Researcher: The target is a bacterial CdiA-CT RNase A domain-containing protein from Acidobacteriota, possibly just one domain of it: MRLLRRFTLFATLALMLASCSAPPEQRTSPTPLTRESATLRDLSQDEAAGGHTLRKHVGRTDDDLRQRLARERNISAASTYTDRPTAEQAVGAALQQDRSQITAWLNRSGGHPNLVLDYHAPQPVGRTLRRGASTPEPCNQATIVLKYDGASDYHVLTSYPECR

The starting binder is a nanobody: QVQLVESVGGLVQPGDSLRLSCAASGPTFSKYNMAWFRQVPGKEREFVSHIDTKGSTNYADSVEGRFTISRDSAKRTVYLQMNTLAPEDTAAYYCAAQYPWVLNIYSAEVYVSWGQGTLVTVSS

Backbone model:
């Protein structure tokens, strides 16, 4: 009786098929946004044009966030990017990701209300202190606000981390 | 892209009531938070009231208890009921729309669509 050969063939074939039929990579993981973040936005040029990302939303301390909530009764949260390189990377990636939306906005025939972009990073870009919370929470998402400057030009008016 | 048109405002006496409406065009009205702002000439636009996509409301302190914001998704319309009007309420009133994921409701800079504005005058 050669029962052993049948089991050995089955075991080898099952392992080879399992290895060859490994599930396709999860298509829910990688986003093009990580690869497109190499282009930095020089936010100092935006600040010179009237923006306020650097002075209001970059490198703020937890105490700065608490003080802002205490002073500004009409806000639900105060937020900050971790540092300037993180802010410039996130904004640069958002502008690259949404280039077609920005172009359509610049070319519209009507008025140019501010354009508001939503950016999702694979890692936290900063933190948000919600009113009533004791500690800020890390945020992967950011809001970017563009202001039209005429002649198909714009600047980043403000940008900050958002938490859902 | 949502387009917004306010109703005609008016000239009223102190203590009167007035209701503004803001008609929205486009299929995505239900996906926007809606707000009213007002502006006195030479000043910045001032937050008045806000209603989110779920119907939750917020008001500036100066109007709370006198003004009521509401929305009707079937009519794609936002309302501002203004009661006990005072001369200080004289302004151009604007309706505005923002994306619902934006946490800052008070700053005009985060609103992506605006009406043309409508004048409300409360005489003394």
């Amino acid at each position: 009786m050669r029962l052993l050969r049948r089991f050995t063939l089955f075991a080898t074939l099952a392992l080879m098929l399992a290895s060859c039929s490994a599930p396709p990579e999860q298509r829910t993981s990688p986003t093009p946004l990580t690869r497109e973040s190499a282009t930095l936005r020089d936010l100092s040029q935006d600040e010179a044009a009237g923006g306020h990302t650097l002075r209001k939303h970059v490198g703020r301390t937890d105490d700065d966030l608490r003080q802002r909530l205490a002073r500004e009764r009409n806000i639900s949260a105060a937020s900050t990017y971790t540092d300037r390189p993180t802010a410039e990377q996130a904004v640069g990636a958002a502008l690259q990701q949404d280039r077609s939306q920005i172009t359509a906005w610049l070319n519209r025939s009507g008025g140019h209300p501010n354009l508001v972009l939503d950016y999702h990073a694979p890692q936290p870009v900063g933190r948000t202190l919600r009113r009533g919370a004791s500690t800020p929470e890390p945020c992967n998402q950011a809001t970017i606000v563009l202001k039209y400057d005429g002649a198909s030009d714009y600047h980043v008016l403000t940008s900050y981390p958002e938490c859902r | 892209q949502v387009q917004l048109v306010e109703s005609v405002g008016g000239l009223v006496q102190p203590g009167d009531s007035l209701r503004l409406s803001c008609a929205a065009s486009g299929p995505t009205f239900s996906k926007y938070n809606m707000a009213w702002f007002r502006q006195v000439p030479g000043k910045e636009r001032e937050f008045v009231s806000h209603i989110d996509t779920k119907g939750s409301t917020n008001y500036a302190d100066s109007v709370e208890g006198r003004f009521t914001i509401s929305r009707d998704s079937a009519k794609r319309t936002v309302y501002l009921q203004m009661n006990t009007l005072a001369p200080e309420d004289t302004a151009a009133y604007y309706c505005a729309a923002q994306y619902p994921w934006v946490l800052n409701i008070y700053s005009a800079e985060v609103y992506v669509s605006w009406g043309q504005g409508t004048l409300v005058t409360v005489s003394s």

Where do they meet?

Modeller: The structures and binding effects here are all computed, not measured. Numbering runs sequentially along each chain, without an antibody scheme. The binder's CDR3 loop covers three main target stretches: N74 to A77, P113 to D118, and L157 to R164. Binder W101 lies against target V116, L117 and D118, while binder Y106 rests on target N74 and I75. Binder E109 hydrogen-bonds to target H52 and N114, and framework D61 forms a salt bridge with target R73.

Researcher: With that nanobody as the reference, what does L103Q in CDR3 do?

Modeller: Predicted binding is about unchanged, so the reference stays. Glutamine keeps leucine's packing and backbone hydrogen bond with target E162. It loses the backbone bond to target S76 but bonds to the backbone of target C163, which may be an even trade.

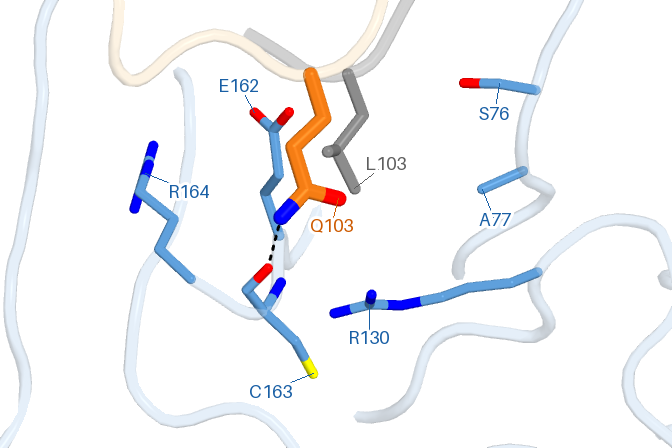
L103Q near target S76, E162 and C163, with the old side chain gray, the new one orange and target residues blue. Throughout, dashed lines are the polar contacts of just the one model drawn; the discussion ignores those that don't recur across predictions.

Researcher: What about V102P, L103G and N104T together?

Modeller: That mutant is expected to be a far weaker binder. In the reference, L103 bonds to target S76 and E162, while its two neighbours only graze the target. The mutant cannot be placed reliably, so its contacts are unknown. Rigid proline beside flexible glycine may distort the loop, but no single mutation can be blamed.

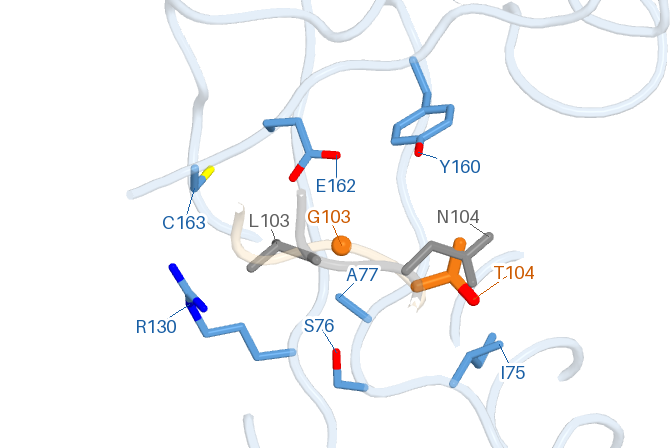
L103G and N104T overlaid on the reference pose, near target S76, Y160 and E162.

Researcher: And Y106W with Y111K?

Modeller: The pair gives a much poorer predicted binder. Binder Y106 normally lies on target N74 and I75, and binder Y111 brushes target N114. No dependable arrangement emerges for the mutant, leaving it unclear whether the larger ring, the added charge or both are responsible.

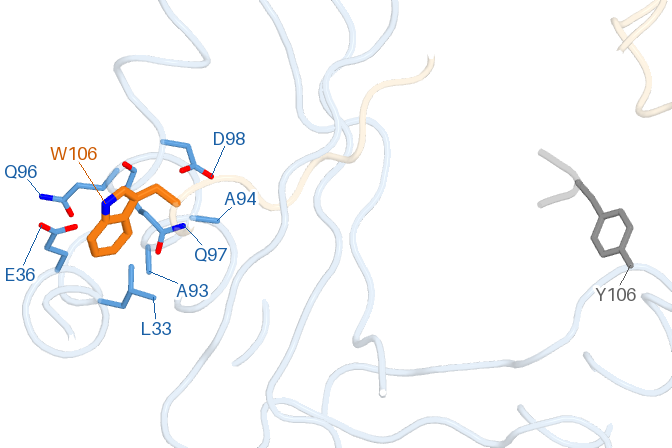
Y106W superimposed on the reference pose, with target L33, E36, Q96 and Q97 among the residues drawn.

Researcher: How do S107L and S113A fare?

Modeller: This mutant is expected to be a stronger binder and becomes the reference. Neither serine has a lasting target contact. Binder L107 now packs against target I75, binder A113 just reaches target P113, and binder N104 gains a backbone hydrogen bond to target S76. Covering the hydrophobic isoleucine with leucine is a plausible explanation, though the two mutations are not separated.

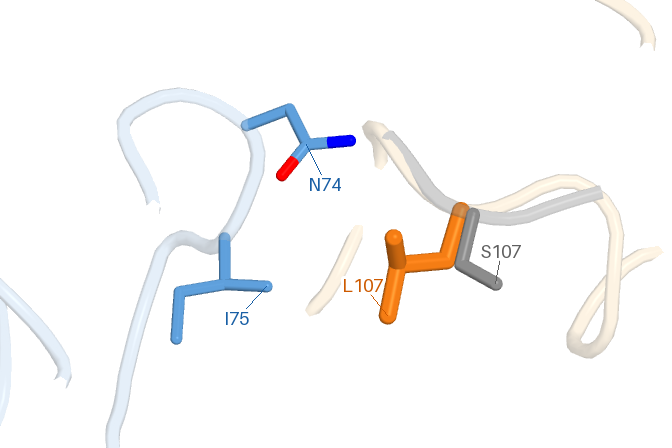
S107L beside target N74 and I75.

Researcher: From there, what happens with Y106Q and A113W?

Modeller: It is a far poorer predicted binder. Binder Y106 spans target N74, I75 and S76 in this reference, whereas glutamine reaches only N74. The bond from binder N104's backbone to target S76 also goes. Binder W113 does settle against target P113, but apparently that cannot compensate.

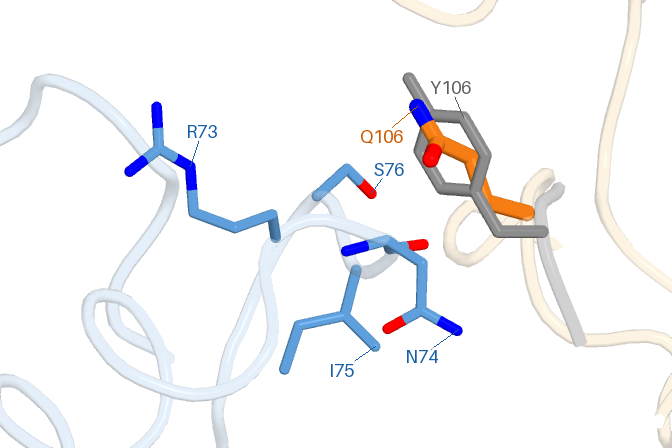
Y106Q beside target R73, N74, I75 and S76.

Researcher: What does Y106S do alone?

Modeller: The mutant is expected to be a weaker binder, so tyrosine stays. Serine also touches only target N74. Binder N104 switches its backbone bond from target S76 to E162, and binder L103 picks up target R164. Since this is a single mutation, it suggests that tyrosine's broad ring supplies coverage that a small polar side chain cannot.

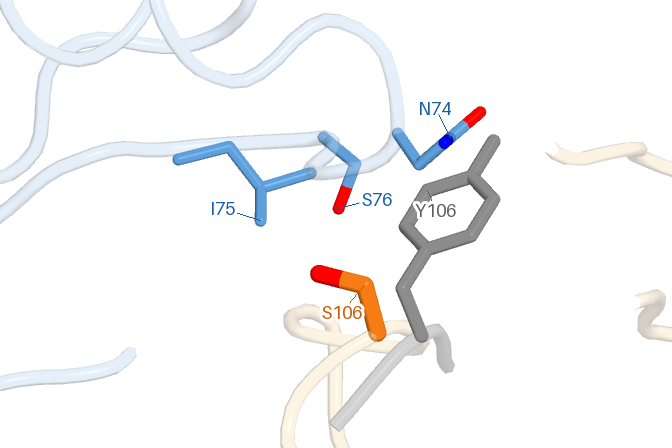
Y106S with target N74, I75 and S76.

Researcher: And L103H combined with Y106S?

Modeller: Together they make a much poorer predicted binder than the reference. Binder H103 keeps the backbone bonds to target S76 and E162 but loses leucine's contact with target R130. Serine again reaches only target N74, binder L107 leaves target I75, and binder N104 loses its backbone bond to target S76. The drop exceeds that for Y106S alone, so histidine seems to add a cost in this setting.

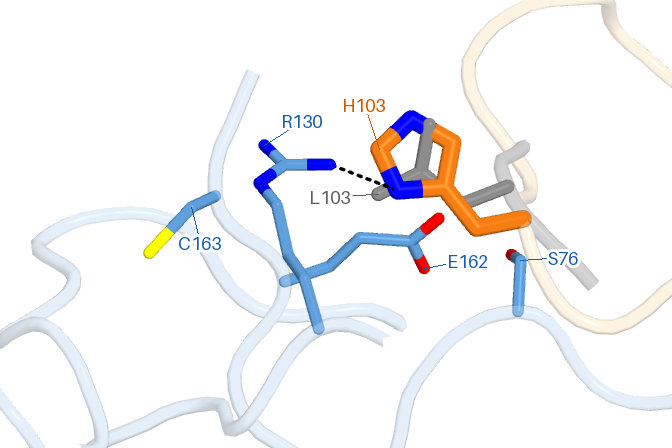
L103H among target S76, R130, E162 and C163.

Researcher: What comes of Y99F, L107M and A113G?

Modeller: The result is expected to be a weaker binder. Binder F99 only skims target V116, where tyrosine packs against it, and neither M107 nor G113 keeps a steady contact. The nanobody shifts, and target S76 loses its backbone bonds from binder L103 and N104 and its packing with binder Y106. Several small losses may together loosen the loop.

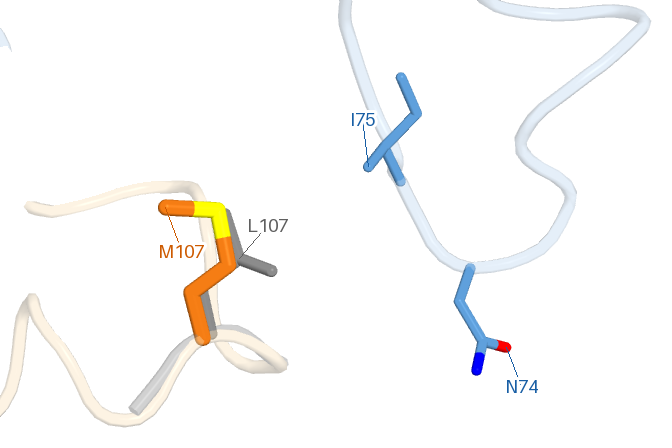
L107M near target N74 and I75.

Researcher: How about W101K, I105Q and E109Q?

Modeller: That is a far poorer predicted binder, with no trustworthy placement on the target. In the reference, W101 covers target V116, L117, D118, T143 and R164, and binder I105 lightly meets target S76. Binder E109 bonds to target H52 and N114 and leans on L157. Changing hydrophobic surface and charge at once may be too disruptive, but the individual effects are unknown.

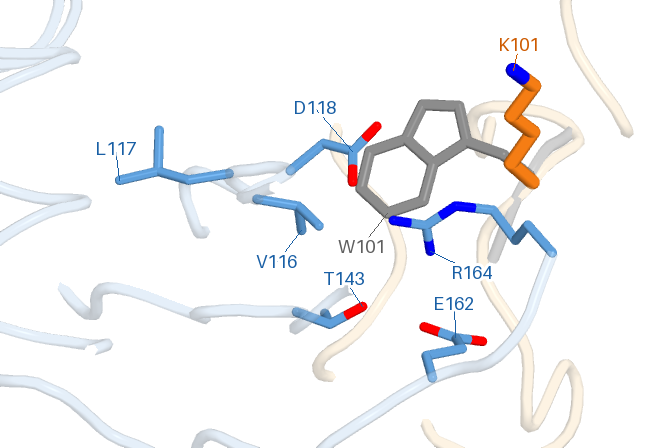
W101K laid over the reference pose, near target V116, D118, T143 and R164.

Researcher: What is the effect of V110D?

Modeller: This mutant is expected to be a much weaker binder. Valine makes only glancing contact with target V116, V145 and Y160, and the mutant's position is too uncertain to assign contacts. Those neighbours are largely hydrophobic, so burying a charged aspartate there would probably be costly. Even a lightly touching residue can be sensitive.

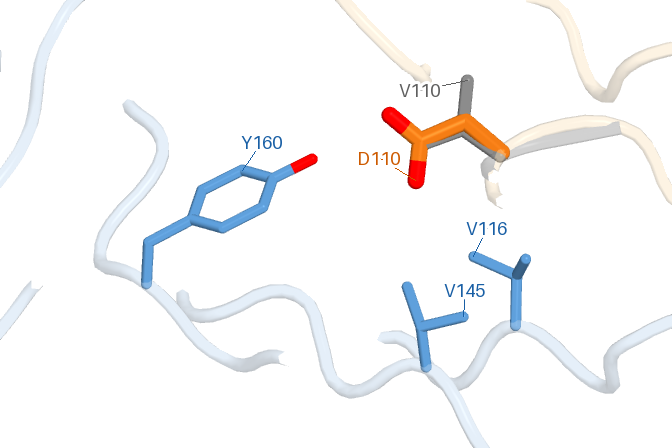
V110D overlaid on the reference pose beside target V116, V145 and Y160.

Researcher: And V102L?

Modeller: It is a comparable predicted binder, and valine is retained. Leucine packs against target V116 and T143, where valine merely grazes V116 and E162. However, binder W101 loses target L117, and target S76 loses binder N104's backbone bond and binder Y106's packing. The gains and losses may cancel.

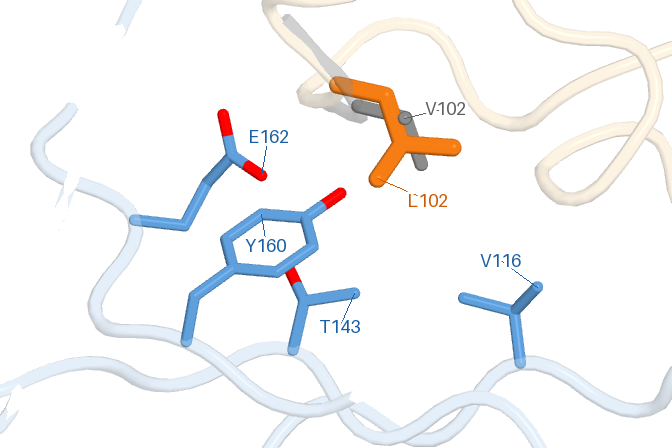
V102L among target V116, T143, Y160 and E162.

Researcher: What does N104Q change?

Modeller: It gives a better predicted binder, which becomes the reference. Asparagine's hydrogen bonds all go to target S76. Glutamine bonds to the backbones of target S76 and A77 and packs against I75 and Y160. Its extra methylene probably lets the same amide reach further while adding contact surface.

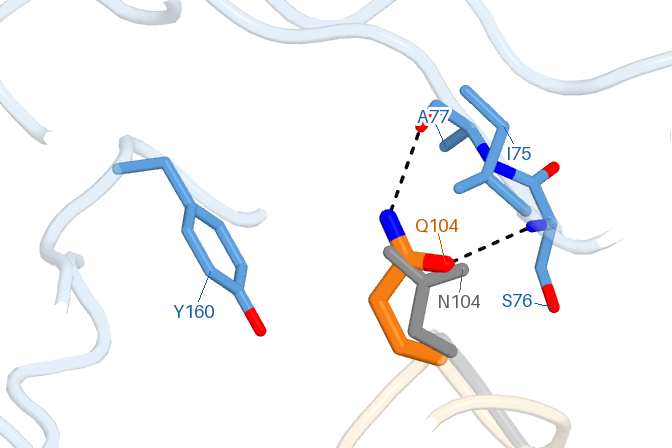
N104Q with the earlier binder laid onto the new pose, beside target I75, S76, A77 and Y160.

Researcher: What about W101P with L103I?

Modeller: Expected binding stays about level, and neither mutation is kept. Proline gives up tryptophan's broad packing but makes a backbone bond to target R164. Binder I103 preserves the backbone bonds to target S76 and E162, though it loses A77. Binder P100 now covers target V116 and D118, and binder V102 meets target E162, while binder D61 loses its salt bridge. Neighbouring residues seem able to stand in for tryptophan.

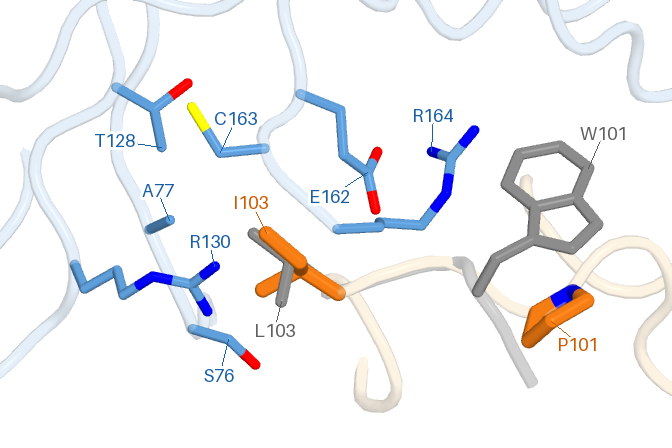
L103I and W101P near target S76, R130, E162 and R164.

Researcher: How do N58K in CDR2, P100A and L103Q behave together?

Modeller: The combination is expected to be a stronger binder and is carried forward. Binder positions 58 and 100 have no persistent target contact before or after. Binder Q103 keeps the backbone bonds to target S76 and E162 and adds a bond to the backbone of C163, giving up packing on A77 and R130. Binder Q104 gains a backbone bond to target E162 but leaves I75, and binder E109 leaves target L157. The added hydrogen bonds may help, but L103Q alone is neutral in the starting design, so the contacts do not settle the cause.

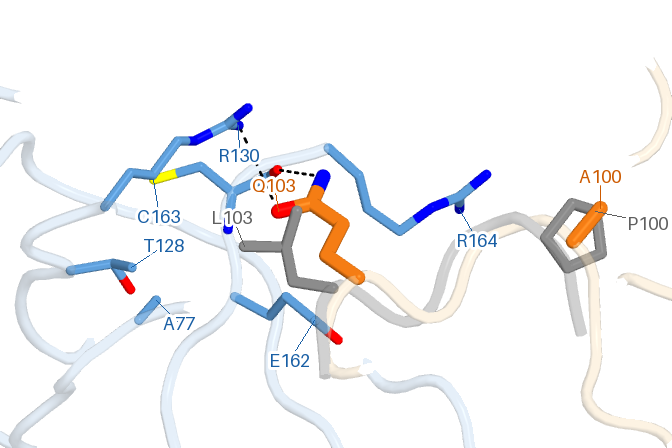
L103Q and P100A with target R130, E162, C163 and R164.

Researcher: And A113Y?

Modeller: This is a poorer predicted binder, so alanine remains. Binder A113 brushes target P113, whereas tyrosine finds no stable contact. That small difference does not really explain the decline.

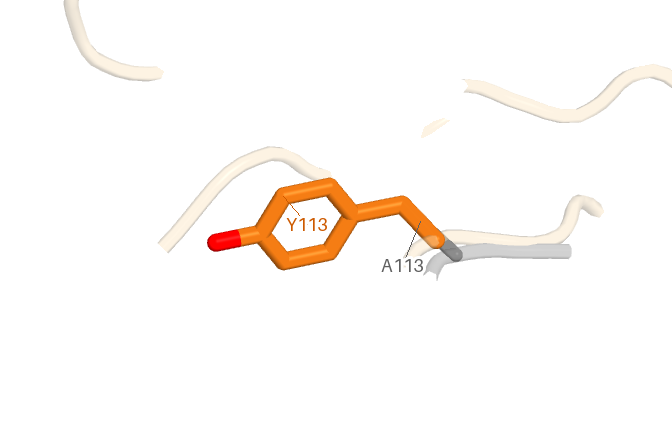
A113Y, with no target residue close enough to be drawn.

Researcher: Which design comes out best overall?

Modeller: The one carrying N58K, P100A, L103Q, N104Q, S107L and S113A. It is a far better predicted binder than the start, with a confidently modelled interface: QVQLVESVGGLVQPGDSLRLSCAASGPTFSKYNMAWFRQVPGKEREFVSHIDTKGSTKYADSVEGRFTISRDSAKRTVYLQMNTLAPEDTAAYYCAAQYAWVQQIYLAEVYVAWGQGTLVTVSS

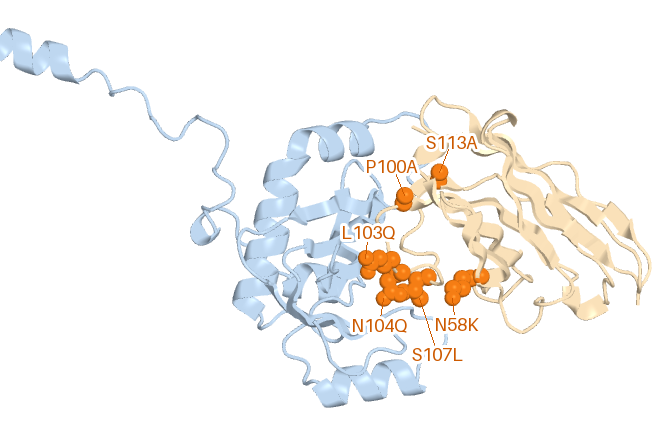
The final complex, with the target pale blue, the binder pale orange and side chains that differ from the start as orange spheres.

Researcher: What does this target want from a binder?

Modeller: The predictions favor a CDR3 whose backbone at 103 to 105 hydrogen-bonds to target S76 and E162. Glutamine at binder 104 reaches the target's backbone, while 103 accommodates leucine or glutamine, and isoleucine at least alongside W101P. They also favor tyrosine at binder 106 and, less certainly, leucine at 107, together covering target N74 and I75.

Around target V116, they favor nonpolar cover, supplied by binder W101 and V112 with V110 close by, although a rearranged loop can replace the tryptophan. The best design also has polar links from binder E109 to target H52 and N114, binder D61 to target R73, and binder Q1 to target R108, none tested in isolation.

In the binder, the predictions argue against aspartate at 110, small polar replacements at 106 and tyrosine at 113. Combinations that put glycine or histidine at 103, or lysine at 101, are also disfavored, though the blame there may be shared.